The surface in question lies on the ARID domain of High mobility group B protein 15 from Arabidopsis thaliana. Helical stretches near the two ends of the domain supply a patch of leucine, isoleucine and tyrosine side chains, alongside polar residues and an arginine. The binder is a 124-residue nanobody.

Target sequence: VADPRLFMTSLERLHSLLGTKFMVPIIGGRDLDLHKLFVEVTSRGGINKILNERRWKEVTATFVFPPTATNASYVLRKYYFSLLNNYEQIYF

Starting nanobody: DVQLVESGGGLVQPGGSLRLSCAASGFTYRIAMLGWFRQAPGKEREFIGAIFWSGGSTYYAVSEKGRFTISRDNSKNTLYLQMNSLRPEDTAVYYCAAIVRGRRIGAGELFGYWGQGTLVTVSS

Modelled complex:
Amino acid sequence: VADPRLFMTSLERLHSLLGTKFMVPIIGGRDLDLHKLFVEVTSRGGINKILNERRWKEVTATFVFPPTATNASYVLRKYYFSLLNNYEQIYF
Amino acid sequence: DVQLVESGGGLVQPGGSLRLSCAASGFTYRIAMLGWFRQAPGKEREFIGAIFWSGGSTYYAVSEKGRFTISRDNSKNTLYLQMNSLRPEDTAVYYCAAIVRGRRIGAGELFGYWGQGTLVTVSS
């Protein structure tokens, strides 16, 4: 989904339907851009392909994190699975 | 387009069991998720649960207590709802619904295709 507002609306509706929790994470004092994260993962073929080919660092490299965010790569991947994985299965 | 046809509804006694079927036809390769809903007289339509068509992962409404089981038969493009320990409050029209890849988002419900419904009556 290219429109960030439509993306966020549809993402919230999916979480509400399935009874899963939704919130916009904060990393390094800033809201995580979930639409960007979804686009960067899906443009590379989806989360399973990225992990099988060990390309997760390519996705994290597109984000600018403060030096204090020492586990940013792990945290970003964790949020992808909790917030975006089901959405990917339906809409990608 | 995708077409969905429910079957298997009827009259059943409290404590009984019933299995509903939903046959999908048309462009079924586009289905991402199939689900069951119900609507009792005078109430809003209620989500029961859904299954991802590709991976088979199932999700049930938070209020669901394990009496209902969703399954599928991909060779027949058919979704099932097994209902056990039925109670009079389970009386409703049961609907099958689909989310289809591509989109219809933002303007309506996530599920864009619906069957006609099958009536289940639980009465002594």

Nothing here is measured: every structure and outcome is a computed prediction. Residues are numbered sequentially along each chain, without an antibody numbering scheme. Each variant edits the running best, initially the starting nanobody, which has no reliably predicted position on the target.

## I105L + A107P

Both edits fall in the nanobody's third binding loop, CDR3, where the contacts of I105 and A107 are unknown. Would one expect this variant to bind less well than the running best?

Prediction: No, comparable binding is expected. Reshaping one hydrophobic side chain and adding a rigid proline leaves the placement uncertain, and neither edit is kept.

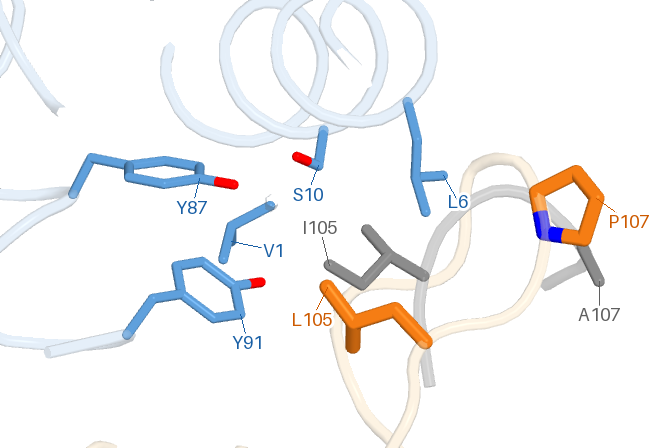
I105L + A107P near target V1, L6, S10, Y87 and Y91, with old side chains in gray, new ones in orange and target residues in blue. Throughout, dashed lines are the polar contacts of just the one model drawn; the text counts only contacts that most of the models share.

## Y59N + F111Y

Y59 in CDR2 becomes a small amide, while F111 in CDR3 gains a hydroxyl. Neither has known partners in the starting design. What does this do to binding?

Prediction: It impairs modelled binding, and the pair is dropped. Losing an aromatic ring or making one more polar could cost hydrophobic contact, but there is no dependable structure to check.

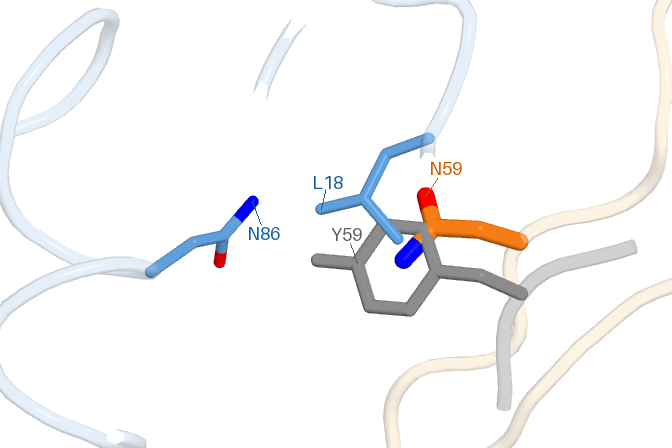
Y59N beside target L18 and N86.

## Y59V + R101I

Y59 now becomes valine, and the charged R101 in CDR3 becomes isoleucine, again with no starting contacts to consult. Is binding stronger or weaker?

Prediction: Weaker, so the starting design stays. The placement remains unresolved. Both variants lacking Y59 fare worse, which hints that the tyrosine is useful, although each carries a second edit.

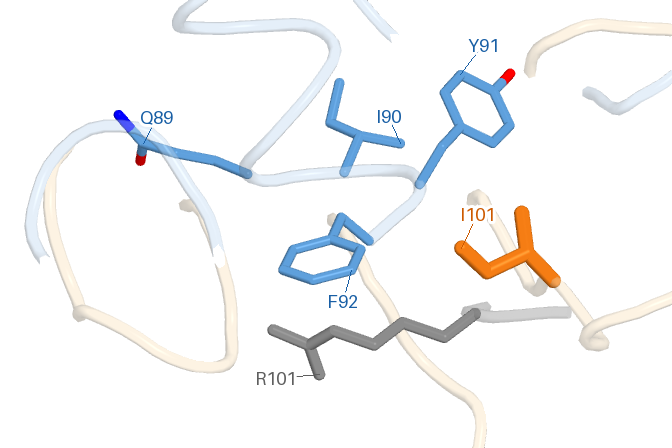
R101I with target Q89, I90, Y91 and F92.

## R103L + G108D

These edits remove a positive charge from CDR3 and add a negative one. What R103 and G108 touch is unclear. Should we anticipate weaker binding?

Prediction: No, binding is expected to stay about the same. The nanobody still has no settled position, and the shift in charge is not carried forward.

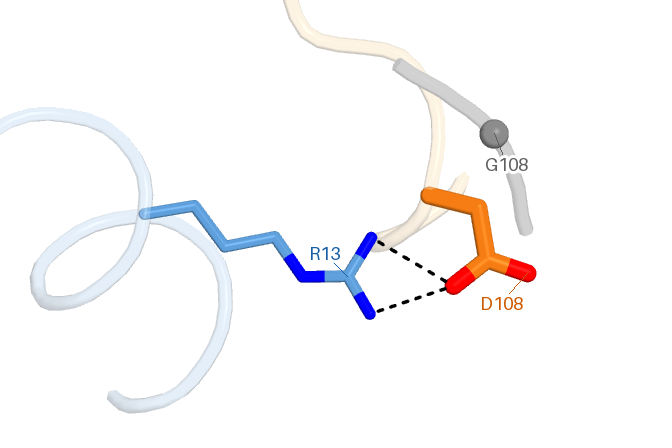
G108D near target R13.

## Y59G + L110Q

Y59 loses its side chain altogether, and the hydrophobic L110 in CDR3 turns polar. Their original contacts cannot be assigned. How does binding respond?

Prediction: Computed binding weakens, and both edits are discarded. No trustworthy complex emerges to explain why. The result again fits a role for Y59, but glutamine at 110 could also be responsible.

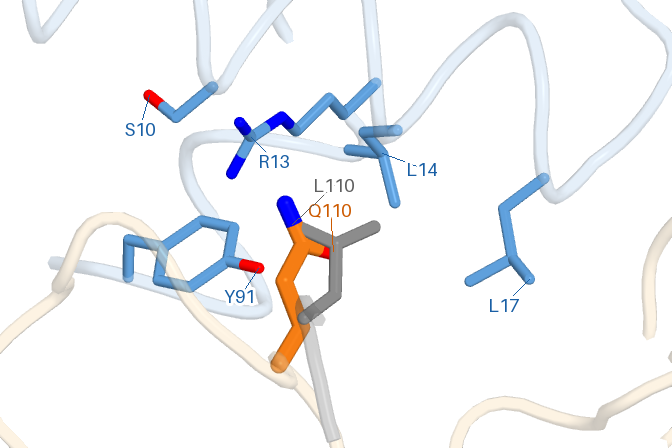
L110Q among target S10, R13, L14, L17 and Y91.

## I105L + E109D

I105L returns, now with a shorter acidic side chain at CDR3 position 109. Neither old residue has an established partner. Which word fits the binding, stronger or weaker?

Prediction: Neither; it is about equal. These conservative edits leave the binding geometry in doubt, and the running best is unchanged.

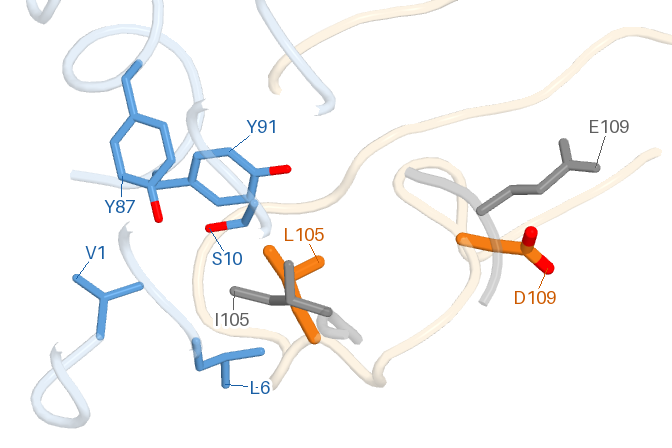
I105L + E109D with target V1, L6, S10, Y87 and Y91.

## I99V + R103A

Two CDR3 side chains with undetermined contacts shrink: I99 by one carbon, and R103 down to a methyl group. Would one expect a loss of binding?

Prediction: No, far better binding is expected, and this variant becomes the running best. The nanobody now has a well-defined position. Its V99 rests against target I90, while its A103 touches target Y91 and forms a backbone-to-backbone hydrogen bond with target I90.

Smaller side chains may let the loop approach closely enough to pair backbones. The earlier R103L variant suggests that removing the charge is not enough, though neither edit here is tested alone.

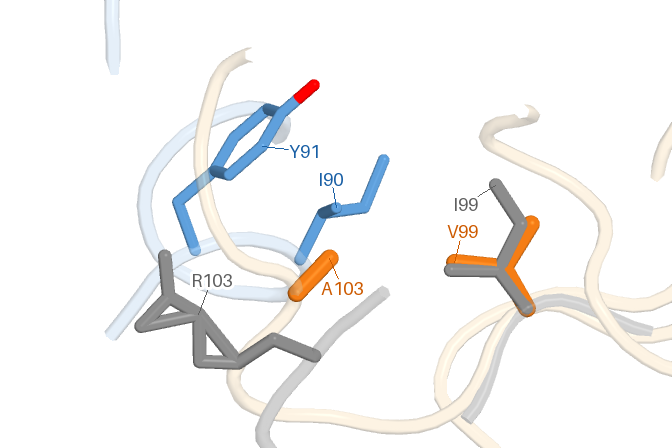
I99V + R103A by target I90 and Y91, with the previous binder overlaid on the variant's pose.

## R101M + A103T

Binder R101 only grazes target Q89 and I90, while A103 bonds to the target's I90 backbone and touches Y91. What do methionine and threonine do to binding here?

Prediction: They leave it essentially unchanged and are not kept. M101 is just as peripheral, and T103 preserves both interactions, although binder M33 loses contact with target I90. The backbone bond needs no particular side-chain group, which may explain the tolerance.

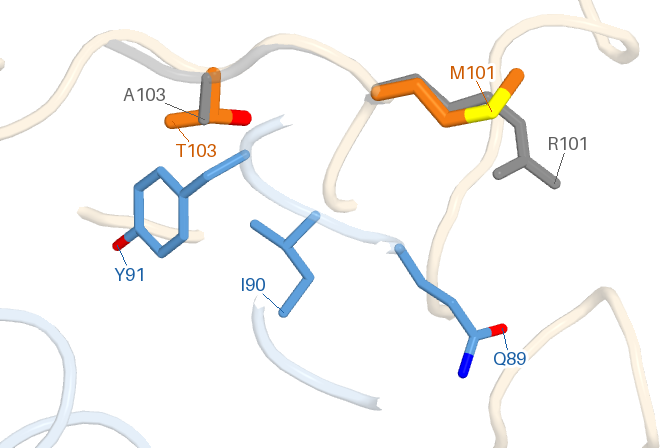
R101M + A103T beside target Q89, I90 and Y91.

## I105P + G108Y

In CDR3, I105 lies against target V1, L6, S10 and Y91, whereas G108 has no lasting contact. Does this variant bind more strongly or more weakly?

Prediction: More strongly, and both edits join the running best. P105 keeps the old contacts except target S10, and Y108 finds no consistent partner. Elsewhere, binder L110 now reaches target Y91.

Adding proline and replacing glycine both restrict a backbone, so the gain may come from a loop held in a more suitable shape.

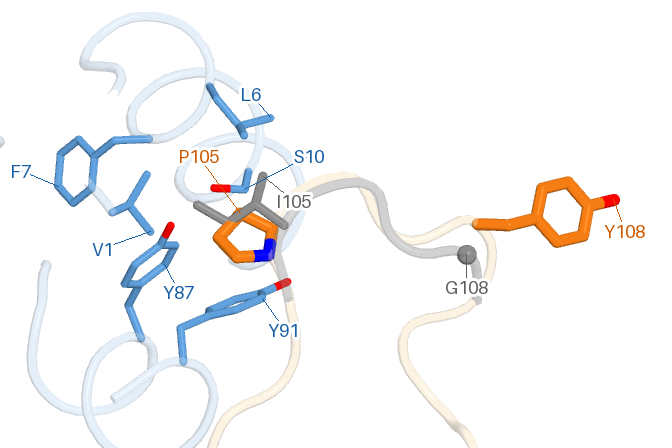
I105P + G108Y with target V1, L6, F7, S10, Y87 and Y91.

## F52Y + P105V

F52 in CDR2 nestles among target L18, N86, Q89 and I90, and binder P105 meets target V1, L6 and Y91. Should we expect poorer binding after these edits?

Prediction: Yes, far weaker binding is expected, and the pair is rejected. Y52 retains its neighbors and adds a hydrogen bond to the target's N86 backbone, while V105 adds target S10. However, binder M33, Y59 and L110 lose their respective contacts with target I90, N86 and Y91.

Accommodating the hydroxyl, or relaxing the loop, may shift the whole interface. A new hydrogen bond need not repay such losses.

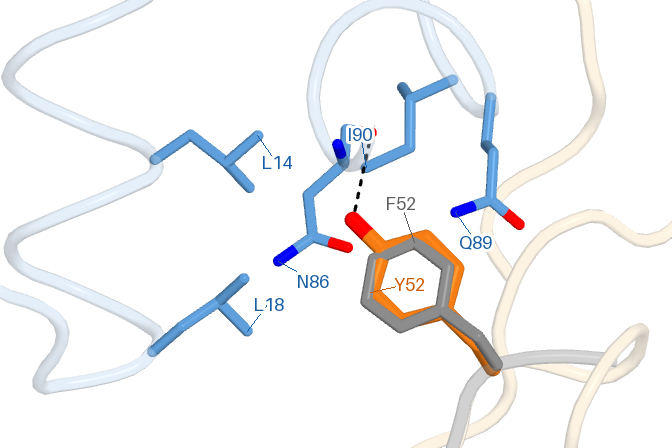
F52Y among target L14, L18, N86, Q89 and I90.

## P105L + L110W

Binder P105, against target V1, L6 and Y91, becomes leucine. Binder L110, against target Y91, becomes a bulky tryptophan. What is the effect on binding?

Prediction: Modelled binding suffers, so the running best stands. W110 spreads over target R13, L14, L17, I90 and Y91, hydrogen-bonding to the last, and its CDR3 neighbors gain contacts too. Yet L105 retains only target V1, binder A32 and M33 leave target I90, and binder Y59 leaves target N86.

The large ring may wedge the other loops away, though losing the proline could also matter.

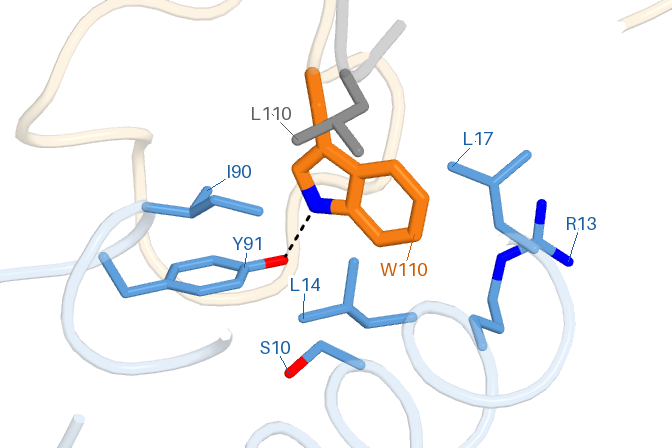
L110W with target S10, R13, L14, L17, I90 and Y91.

## A103S + G106N

Both edits add polar groups to CDR3. A103 engages the target's I90 backbone and Y91, while G106 just brushes target L6. Stronger binding or weaker?

Prediction: Weaker, and neither edit is retained. S103 keeps alanine's interactions, and the N106 backbone hydrogen-bonds to target R13. Binder P105 trades target V1 for S10, and binder L110 gains target I90. These contacts do not explain the decline, especially as threonine is tolerated at 103 in an earlier variant.

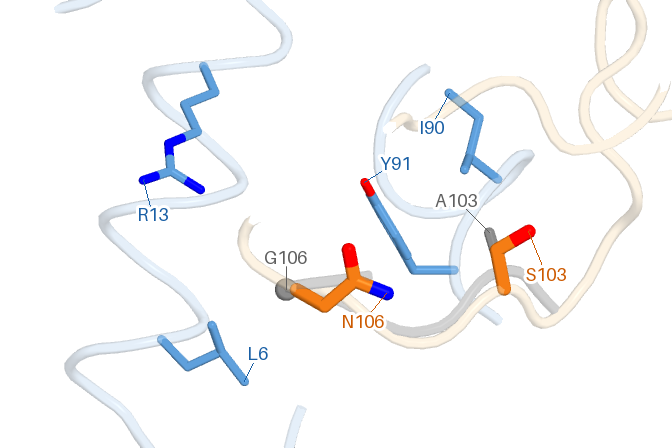
A103S + G106N near target L6, R13, I90 and Y91.

## G106S + L110V

Binder G106, at the fringe of target L6, becomes serine, and binder L110, touching target Y91, shortens to valine. Would one anticipate weaker binding?

Prediction: No, better binding is anticipated, making this the running best. V110 now sits against target L14 and L17, while S106 only skims target L6, S10 and R13. Binder F111 gains target L17, and the binder's Y108 backbone hydrogen-bonds to target R13, although P105 loses target L6.

The compact valine may seat CDR3 better along this leucine-rich helix, but serine's contribution cannot be separated out.

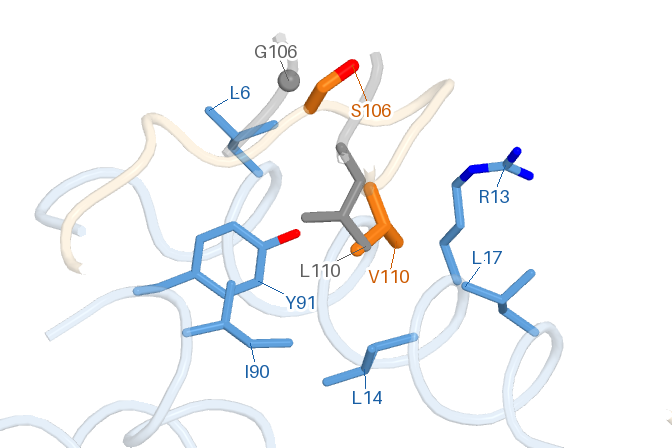
G106S + L110V with target L6, R13, L14, L17, I90 and Y91.

## A107P + E109D

In CDR3, A107 contacts target T9, and E109 makes only glancing contact with target R13. What do these edits do to binding?

Prediction: They leave it about level and are set aside. P107 meets target L6 instead, binder P105 exchanges target V1 for L6, and D109 lightly brushes target R13 and Y91. The contacts seem to be reshuffled without net benefit.

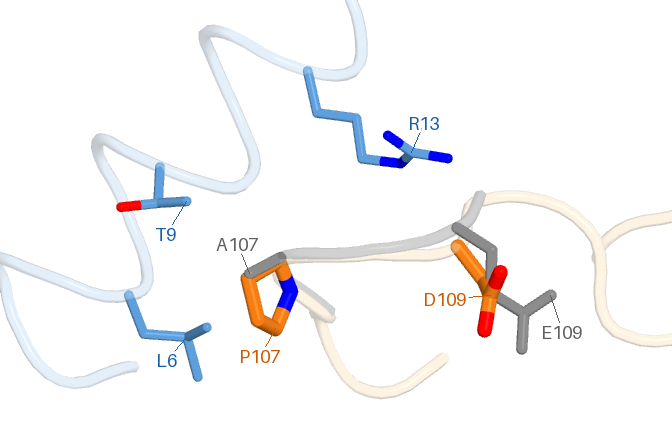
A107P + E109D beside target L6, T9 and R13.

## M33L + E109D

M33 in CDR1 leans on target I90, while binder E109 sits at the edge of target R13. Is this variant's binding stronger or weaker?

Prediction: Neither; it is about equal, and the running best stays. L33 scarcely reaches target I90, and D109 remains marginal. Target R13 gains a hydrogen bond from the binder's A107 backbone and a contact with V110, perhaps offsetting the looser fit at 33.

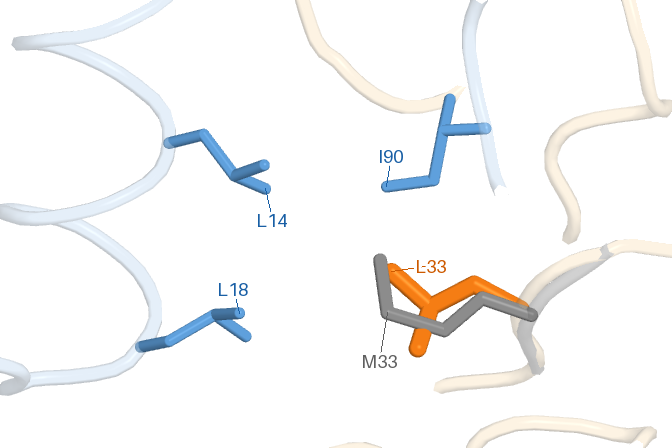
M33L near target L14, L18 and I90.

## The resulting design

The overall best carries I99V + R103A + I105P + G106S + G108Y + L110V, all in CDR3. It has a confidently modelled interface and is predicted to bind far better than the starting nanobody.

Final sequence: DVQLVESGGGLVQPGGSLRLSCAASGFTYRIAMLGWFRQAPGKEREFIGAIFWSGGSTYYAVSEKGRFTISRDNSKNTLYLQMNSLRPEDTAVYYCAAVVRGARPSAYEVFGYWGQGTLVTVSS

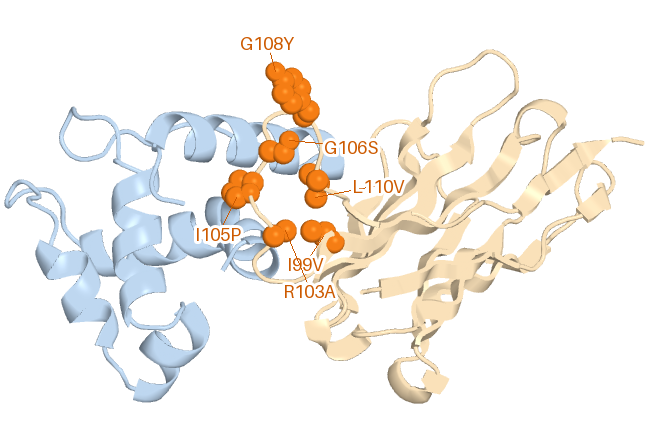
The final complex, with the target in pale blue, the binder in pale orange and side chains that differ from the start as orange spheres.

## What this target wants

The predictions favor close hydrophobic cover of target I90 and Y91. Binder A32, M33, F52 and V99 surround I90, while A103 and P105 meet Y91. CDR3 also pairs with the target's I90 backbone, through G102 in the final model. Compact residues at 99 and 103, with proline at 105, appear to suit this arrangement.

The target's leucines call for nonpolar partners too. Binder V110 covers target L14 and L17, with F111 and framework F47 also on L17. The binder's aromatic F52 and Y59 cover target L18, and Y59 hydrogen-bonds to target N86. Target R13 is engaged through the binder's backbone at 108, while binder positions 101, 107 and 109 tolerate some variation.

The predictions disfavor variants that replace Y59, put glutamine or tryptophan at 110, or carry F52Y + P105V or A103S + G106N, although paired edits leave individual blame uncertain. Overall, they favor a compact fit that keeps all three loops on the target over extra local contacts gained at the other loops' expense.